# Fitting a minibinder to a helix of ribonuclease H

An exposed helix poses a mixed chemical problem. At this site on ribonuclease H from Hyphomicrobiales, a broad tryptophan ring lies between two positively charged arginines, with a polar asparagine alongside. Farther along are a valine and two small alanines, and a neighbouring loop presents a leucine. A binder has to cover nonpolar surfaces of very different heights while accommodating the polar groups among them.

Target sequence: MSNEAIIFTDGACLGNPGPGGYAAVITIAGEEQVIVGRDRSTTNNKMEMTAAIKAIEAVPQGLPIVIHSDSQYVIKGATEWLRGWKAKGWRKADGKPVLNQDLWMQMDVLMVGRKITWKWVKGHAGHPENERADRLANWEAVRAAAGAGTDSTAVEAATA

Starting minibinder, 83 residues: SDWDEDFTAGMRFLKRLAKEGNLEALKVSILLMLRYQAALGLGEEARRRAIAKIRESLERVAEAVKEGKSAEEIRELGRELLQ

Structure prediction before any mutation:
């Protein structure tokens, strides 16, 4: 069987922006690794991207990667938009900076020299790892909200 | 499992409360969800009892929100539910 890394990622946010969490479930040669984290004030897209970044960082160089995400933003960014952003010096058509440029630059660097297959999955498509990544990310978002003291900060971020 | 459905419903409710800006209900419900997470680590019988109580508590918060209870009324409910 191939010795590739199979990755499922998800991000979650209570409000957008608001407290959020991310998770990655990584399987290499039948062994599973779980990565989670949280941020008191973030966005859903940032958590989705961070999950992918953390997952790729965790895979040893030289292993092919198959990474699954239900985020159209992450999938299209990595497979369609990134190339054009680099070619245009990280500027959008209107001359403004690319949103989340810092995270996209990190992603770009991580992808250099790697064989990565990006697979969009419809959320809750029956993959246990996808459902698990979803639950883990949402629990981290709850923990982030509780760590912020469960005060009005989370709600203020949600109205932005 | 049974907790998966409760988790999904709970997270949907939290996200709705955050979008609606209901700060007191959100605060109470976040703390109930943390108790729910802690309950998953209990033995099966204790876990089942704890989850049932937390589900009932979240339902009471949801009903209070639906009825238009004030922030003060929801705060008082939260104190009762979280004791």
């Amino acid at each position: 069987m191939s010795n590739e890394a199979i990755i499922f990622t998800d991000g979650a946010c209570l409000g957008n922006p608001g407290p959020g969490g991310y998770a990655a479930v990584i399987t290499i040669a039948g062994e599973e690794q779980v990565i989670v984290g949280r941020d008191r004030s973030t966005t859903n897209n940032k958590m989705e991207m961070t999950a992918a970044i953390k997952a790729i960082e965790a895979v040893p160089q030289g292993l092919p990667i198959v990474i699954h995400s239900d985020s159209q933003y992450v999938i299209k960014g990595a497979t369609e938009w990134l190339r054009g952003w680099k070619a245009k010096g990280w500027r959008k058509a209107d001359g403004k900076p690319v949103l989340n440029q810092d995270l996209w630059m990190q992603m770009d660097v991580l992808m250099v020299g790697r064989k990565i297959t990006w697979k969009w999955v419809k959320g809750h498509a029956g993959h246990p790892e996808n459902e698990r990544a979803d639950r883990l990310a949402n629990w981290e978002a709850v923990r982030a909200a509780a760590g912020a003291g469960t005060d009005s900060t989370a709600v203020e971020a949600a109205t932005a | 499992s049974d907790w998966d459905e409760d988790f999904t419903a709970g997270m949907r409710f939290l996200k709705r409360l955050a979008k609606e800006g209901n700060l007191e209900a959100l605060k109470v419900s976040i703390l109930l969800m943390l108790r729910y997470q802690a309950a998953l680590g209990l033995g099966e019988e204790a876990r089942r009892r704890a989850i049932a109580k937390i589900r009932e508590s979240l339902e009471r918060v949801a009903e209070a929100v639906k009825e238009g209870k004030s922030a003060e009324e929801i705060r008082e409910l939260g104190r009762e539910l979280l004791q």

All structures and binding changes here were computed from modelled interfaces, and none was measured.

At the start, the binder's W3 and first helix lay against target R135, N138, W139, V142 and loop residue L14. Its second helix covered target W139, V142, A145 and A146. Every mutation below was in the binder, and each variant was built on and compared with the working design, the best up to that point.

1. K15Y came out far behind in the prediction. The lysine, on the first helix, had rested against target L14 and hydrogen-bonded to target N138. With tyrosine, the model found no reliable placement for the binder. A rigid ring may be a poor substitute for a slender chain that can bend between two partners.

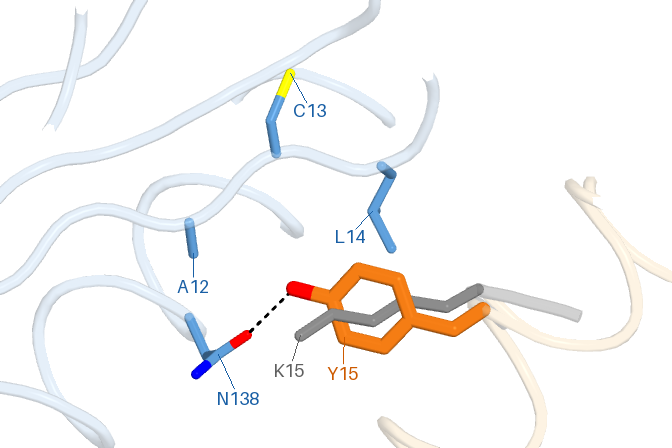
K15Y near target L14 and N138, with the old side chain in gray, the new one in orange and target residues in blue. Each close-up shows one of several predicted models, with close polar atoms joined by dashes; the description keeps to bonds found in a majority of the models.

2. F7R, L14Q and L31V together fell far behind, leaving the binding arrangement uncertain. Binder F7 had packed against target R135, N138 and W139, whereas binder L14 only grazed the target and L31 had no lasting contact. A positive charge beside target R135 is a plausible culprit, though the three effects cannot be separated.

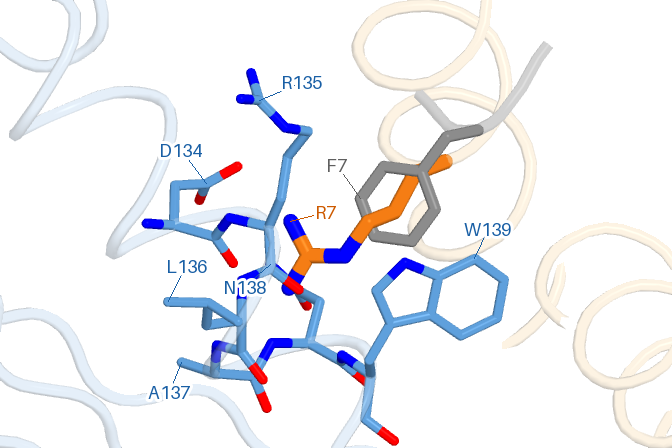
F7R near target R135, N138 and W139, with the variant laid onto the earlier design's pose.

3. L34Y also trailed by a wide margin. This second-helix leucine had fitted against target V142 and A146, and its replacement gave no convincing complex. Tyrosine's longer, polar-tipped side chain probably suited that close nonpolar contact poorly.

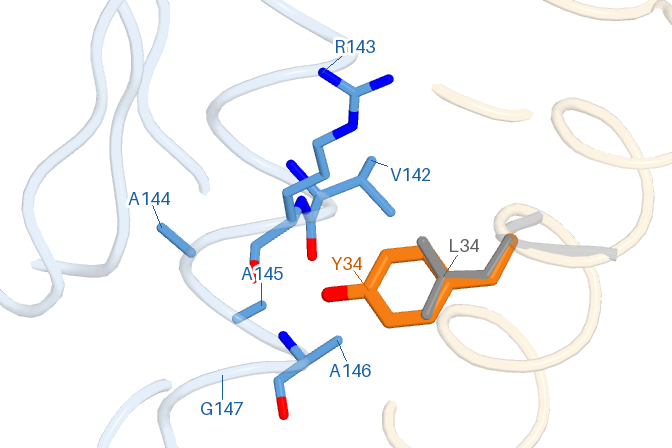
L34Y near target V142 and A146, with the variant superimposed on the earlier design's pose.

4. D4E with Y36F came out far ahead in the prediction and became the working design. Glutamate kept aspartate's salt bridge to target R135, phenylalanine kept tyrosine's packing against target W139, and binder A18 gained contact with target L14. An extra carbon may have eased the salt bridge's geometry, and removing a hydroxyl may have made the ring easier to bury. Neither mutation was tested alone.

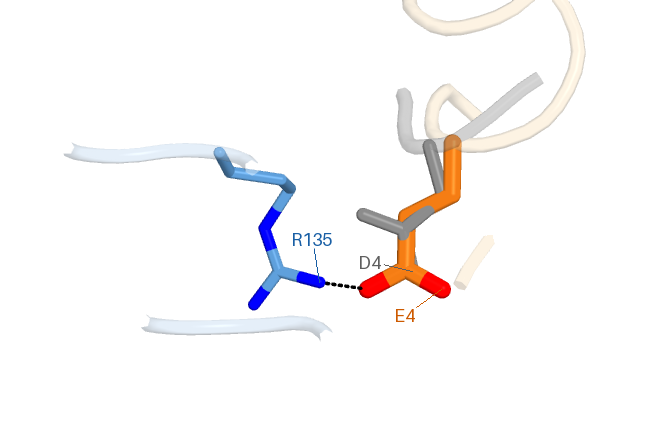
D4E beside target R135.

5. F7K put the variant far behind the new working design, with no dependable docking. The first helix gave up the ring that had lain against target R135 and W139. This single mutation strengthens the inference that a flexible, positive side chain is unsuitable at position 7.

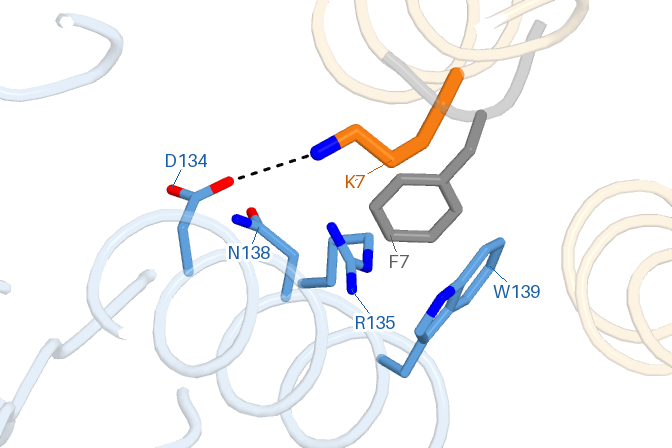
F7K among target R135, N138 and W139.

6. With A18R and R48E, the design dropped far behind. The new arginine still touched target L14 and added a hydrogen bond to the backbone of target P17, while position 48, on the third helix, stayed out of the interface. Binder L34 gained contact with target R143, but binder K15 lost its hydrogen bond to target N138. These exchanges do not readily explain so large a setback.

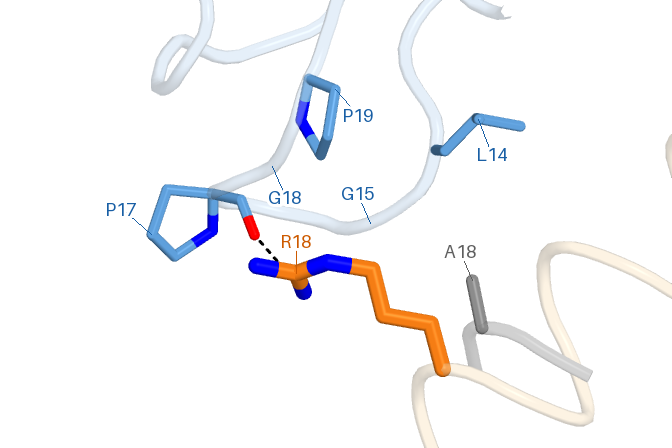
A18R beside target L14, G15 and P17.

7. K27I, M33W and Q37S finished far behind as a group. On the second helix, K27 had lacked a steady partner, M33 had touched target V142, and Q37 had lain against target W139 while hydrogen-bonding to target R143. The variant could not be placed with confidence. Crowding by tryptophan or serine's short reach could each have contributed.

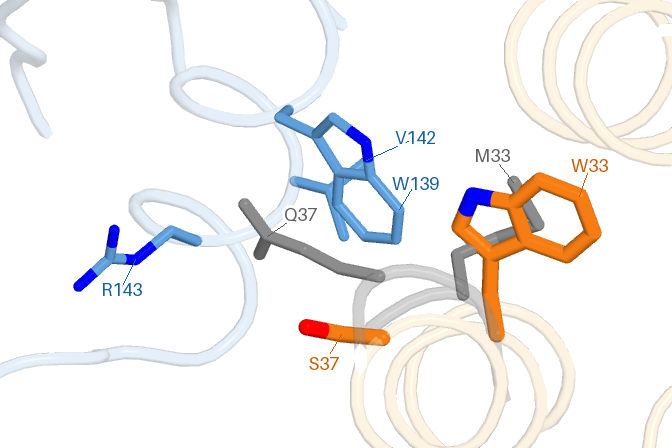
Q37S and M33W near target W139, V142 and R143.

8. The prediction placed A18I far behind. Isoleucine preserved alanine's contact with target L14, and binder L34 picked up target R143. However, the binder's own L14 lost contact with target L14, and binder K15 no longer hydrogen-bonded to target N138. A bulkier residue at 18 may push the first helix out of its fit with the loop.

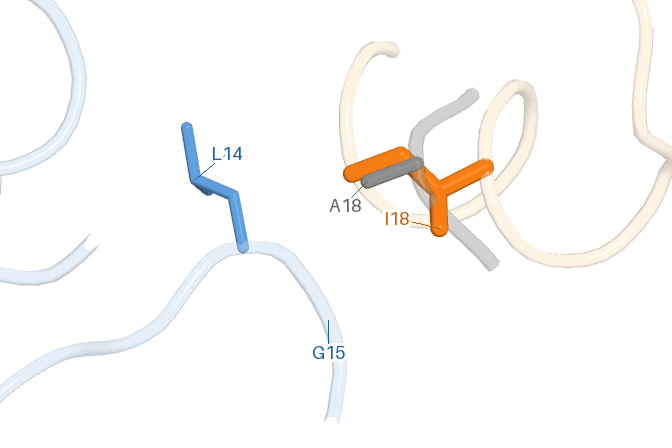
A18I next to target L14 and G15.

9. L14I, I30A and Q37E came out ahead, and all three were carried forward. Binder I14 still met target L14, and the smaller A30 still met target A145 and A146. E37 stayed against target W139 and replaced the hydrogen bond to target R143 with a salt bridge. Binder L26, L31 and M33 gained contacts with target A145, A146 and W139, respectively. Charge pairing or a more closely seated second helix might explain the gain. Meanwhile, binder L34 left target A146, and both F7's packing and K15's hydrogen bond to target N138 disappeared, so that bond was apparently dispensable.

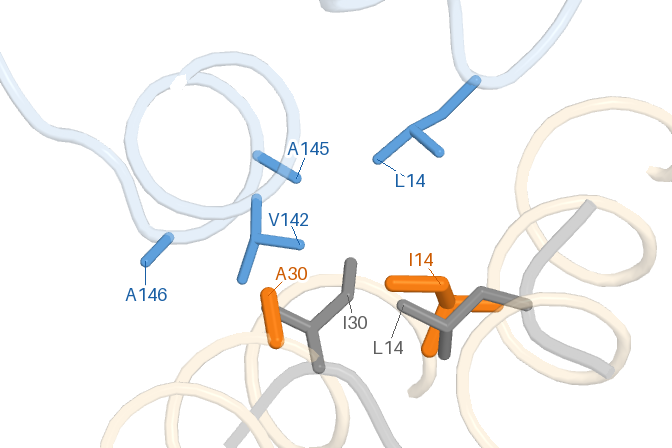
I30A and L14I with target L14, V142, A145 and A146.

10. E37F fell behind in the prediction. Phenylalanine packed against target W139 and V142 but could not keep the salt bridge to target R143. Binder F7 and M33 also lost contact with target W139, as did binder W3 with target R135. The added nonpolar surface seemingly failed to repay those losses.

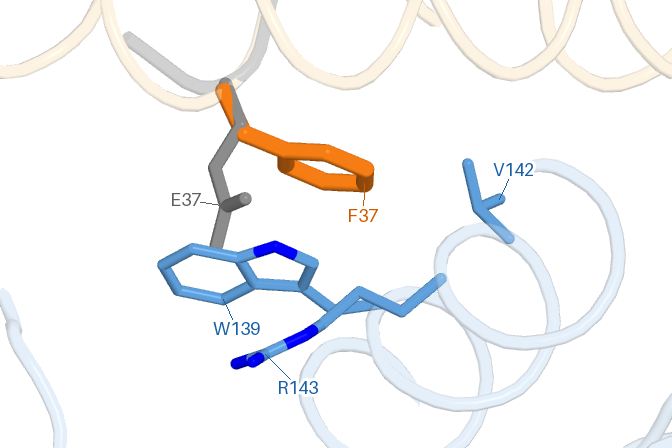
E37F beside target W139, V142 and R143.

11. L26Y landed far behind, without a well-defined bound position. The leucine had packed against target A145 from the second helix. As at position 34, tyrosine may have needed more room than a close approach to a small alanine allowed.

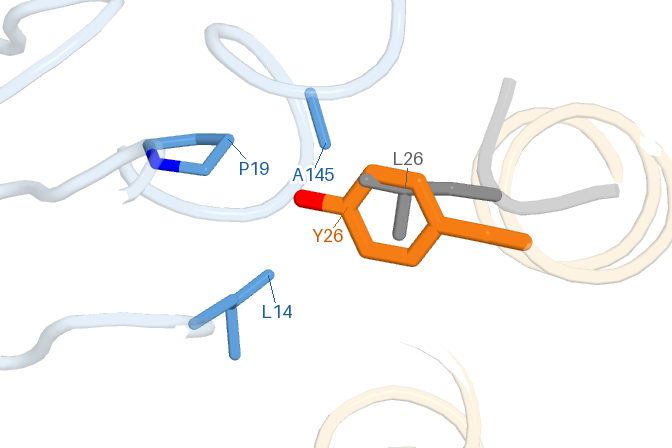
L26Y near target L14, P19 and A145.

12. Combining A18W, L31Y and E37V left the variant far behind. The original residues had touched target L14, A146 and W139, respectively, and no trustworthy arrangement emerged for their replacements. Two large rings were introduced while the charge partner of target R143 was removed, and any of these changes could have hurt.

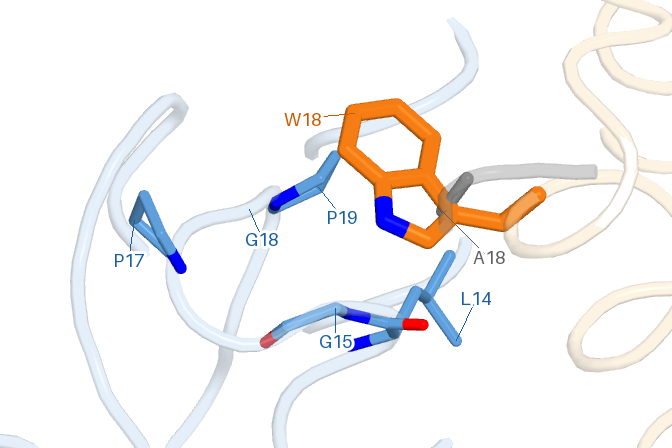
A18W beside target L14, G15, P17 and P19.

13. L26V, L34F and E37R likewise came out far behind, and the modelled complex was too uncertain to interpret. The mutations shortened the side chain facing target A145, enlarged the one facing target V142 and reversed the charge facing target R143. Repulsion between arginines is a reasonable suspicion, but it was not isolated.

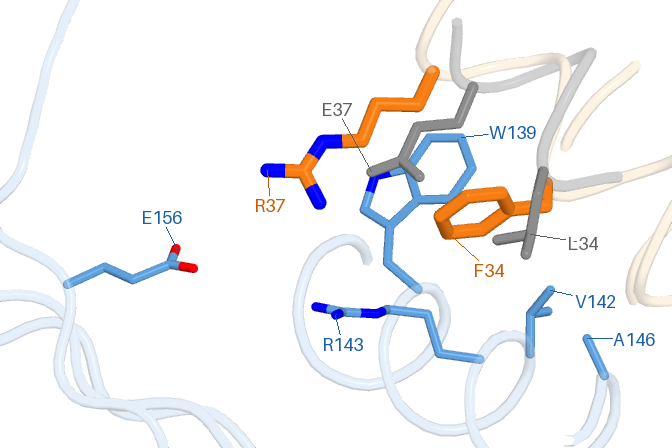
E37R and L34F near target W139, V142, R143 and A146.

14. E37W ended up behind the working design. Tryptophan retained contact with target W139 but gave up the salt bridge to target R143. Binder L34 gained contacts with both, while binder M33 and F36 lost theirs with target W139. Together with E37F, this suggests that a ring here costs a useful charge pair and disturbs its neighbours.

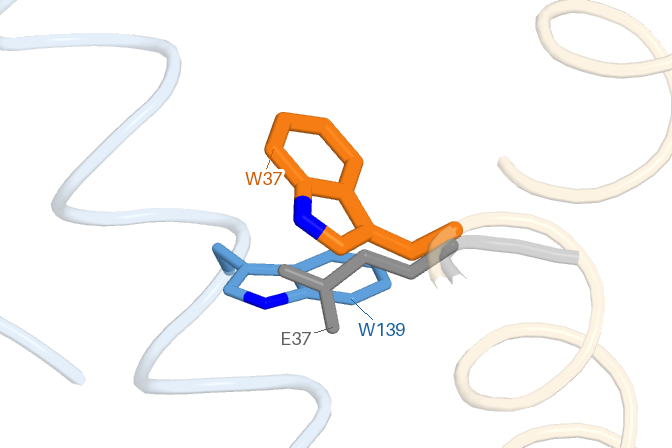
E37W beside target W139, with the old binder laid onto the new pose.

15. F7Y moved ahead in the prediction and was kept. Tyrosine packed against target R135 and W139 as phenylalanine had, and binder K27 and L34 gained contacts with target A146 and R143, respectively. No hydrogen bond to the target appeared for the new hydroxyl, so the benefit may reflect a small shift in how the binder sat.

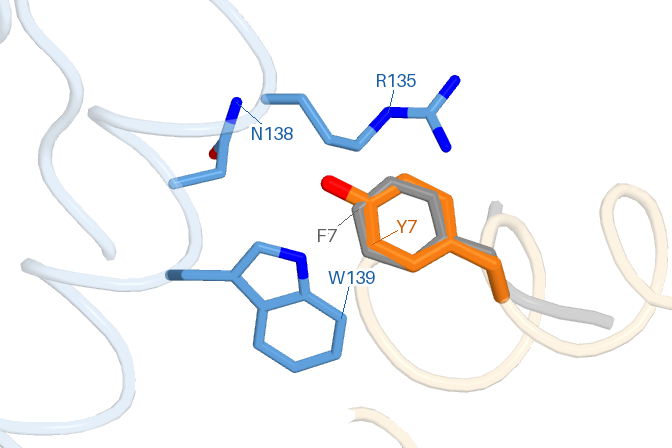
F7Y among target R135, N138 and W139.

That last variant was the best overall. It carried D4E, F7Y, L14I, I30A, Y36F and Q37E, had a confidently modelled interface, and came out far ahead of the start in the prediction.

Final sequence: SDWEEDYTAGMRFIKRLAKEGNLEALKVSALLMLRFEAALGLGEEARRRAIAKIRESLERVAEAVKEGKSAEEIRELGRELLQ

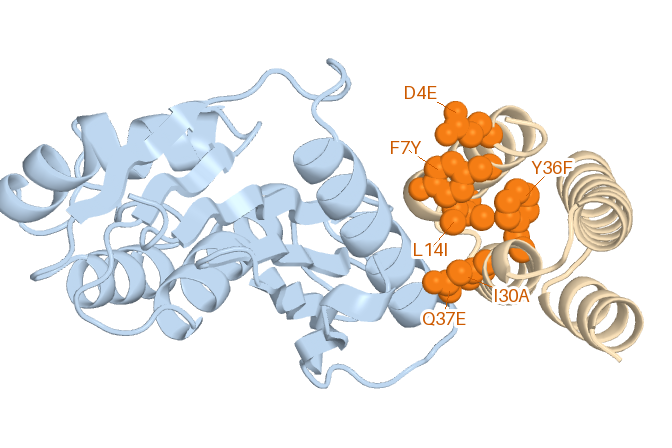
The whole final complex, with the target in pale blue, the binder in pale orange and side chains that differ from the start as orange spheres.

Against this target, the predictions favor a nonpolar centre flanked by acidic residues. Glutamates at binder positions 4 and 37 pair with target R135 and R143. Position 7 does best with an aromatic ring, preferably tyrosine, which joins binder M33, F36 and E37 around target W139, while binder M11 and L34 cover target V142. Aliphatic residues suit the remaining patches: binder L26, A30 and L31 over the target's alanines, and binder I14 and A18, along with K15's flexible chain, against target L14. The choices at 4, 14, 30 and 36 were supported only in combination.

The predictions argue against a positive charge at 7, a ring in place of the glutamate at 37, added bulk at 18, and tyrosine at 15, 26 or 34. They favor keeping the existing rings around the target's tryptophan, giving each arginine an acidic partner, and leaving the helices room to sit close.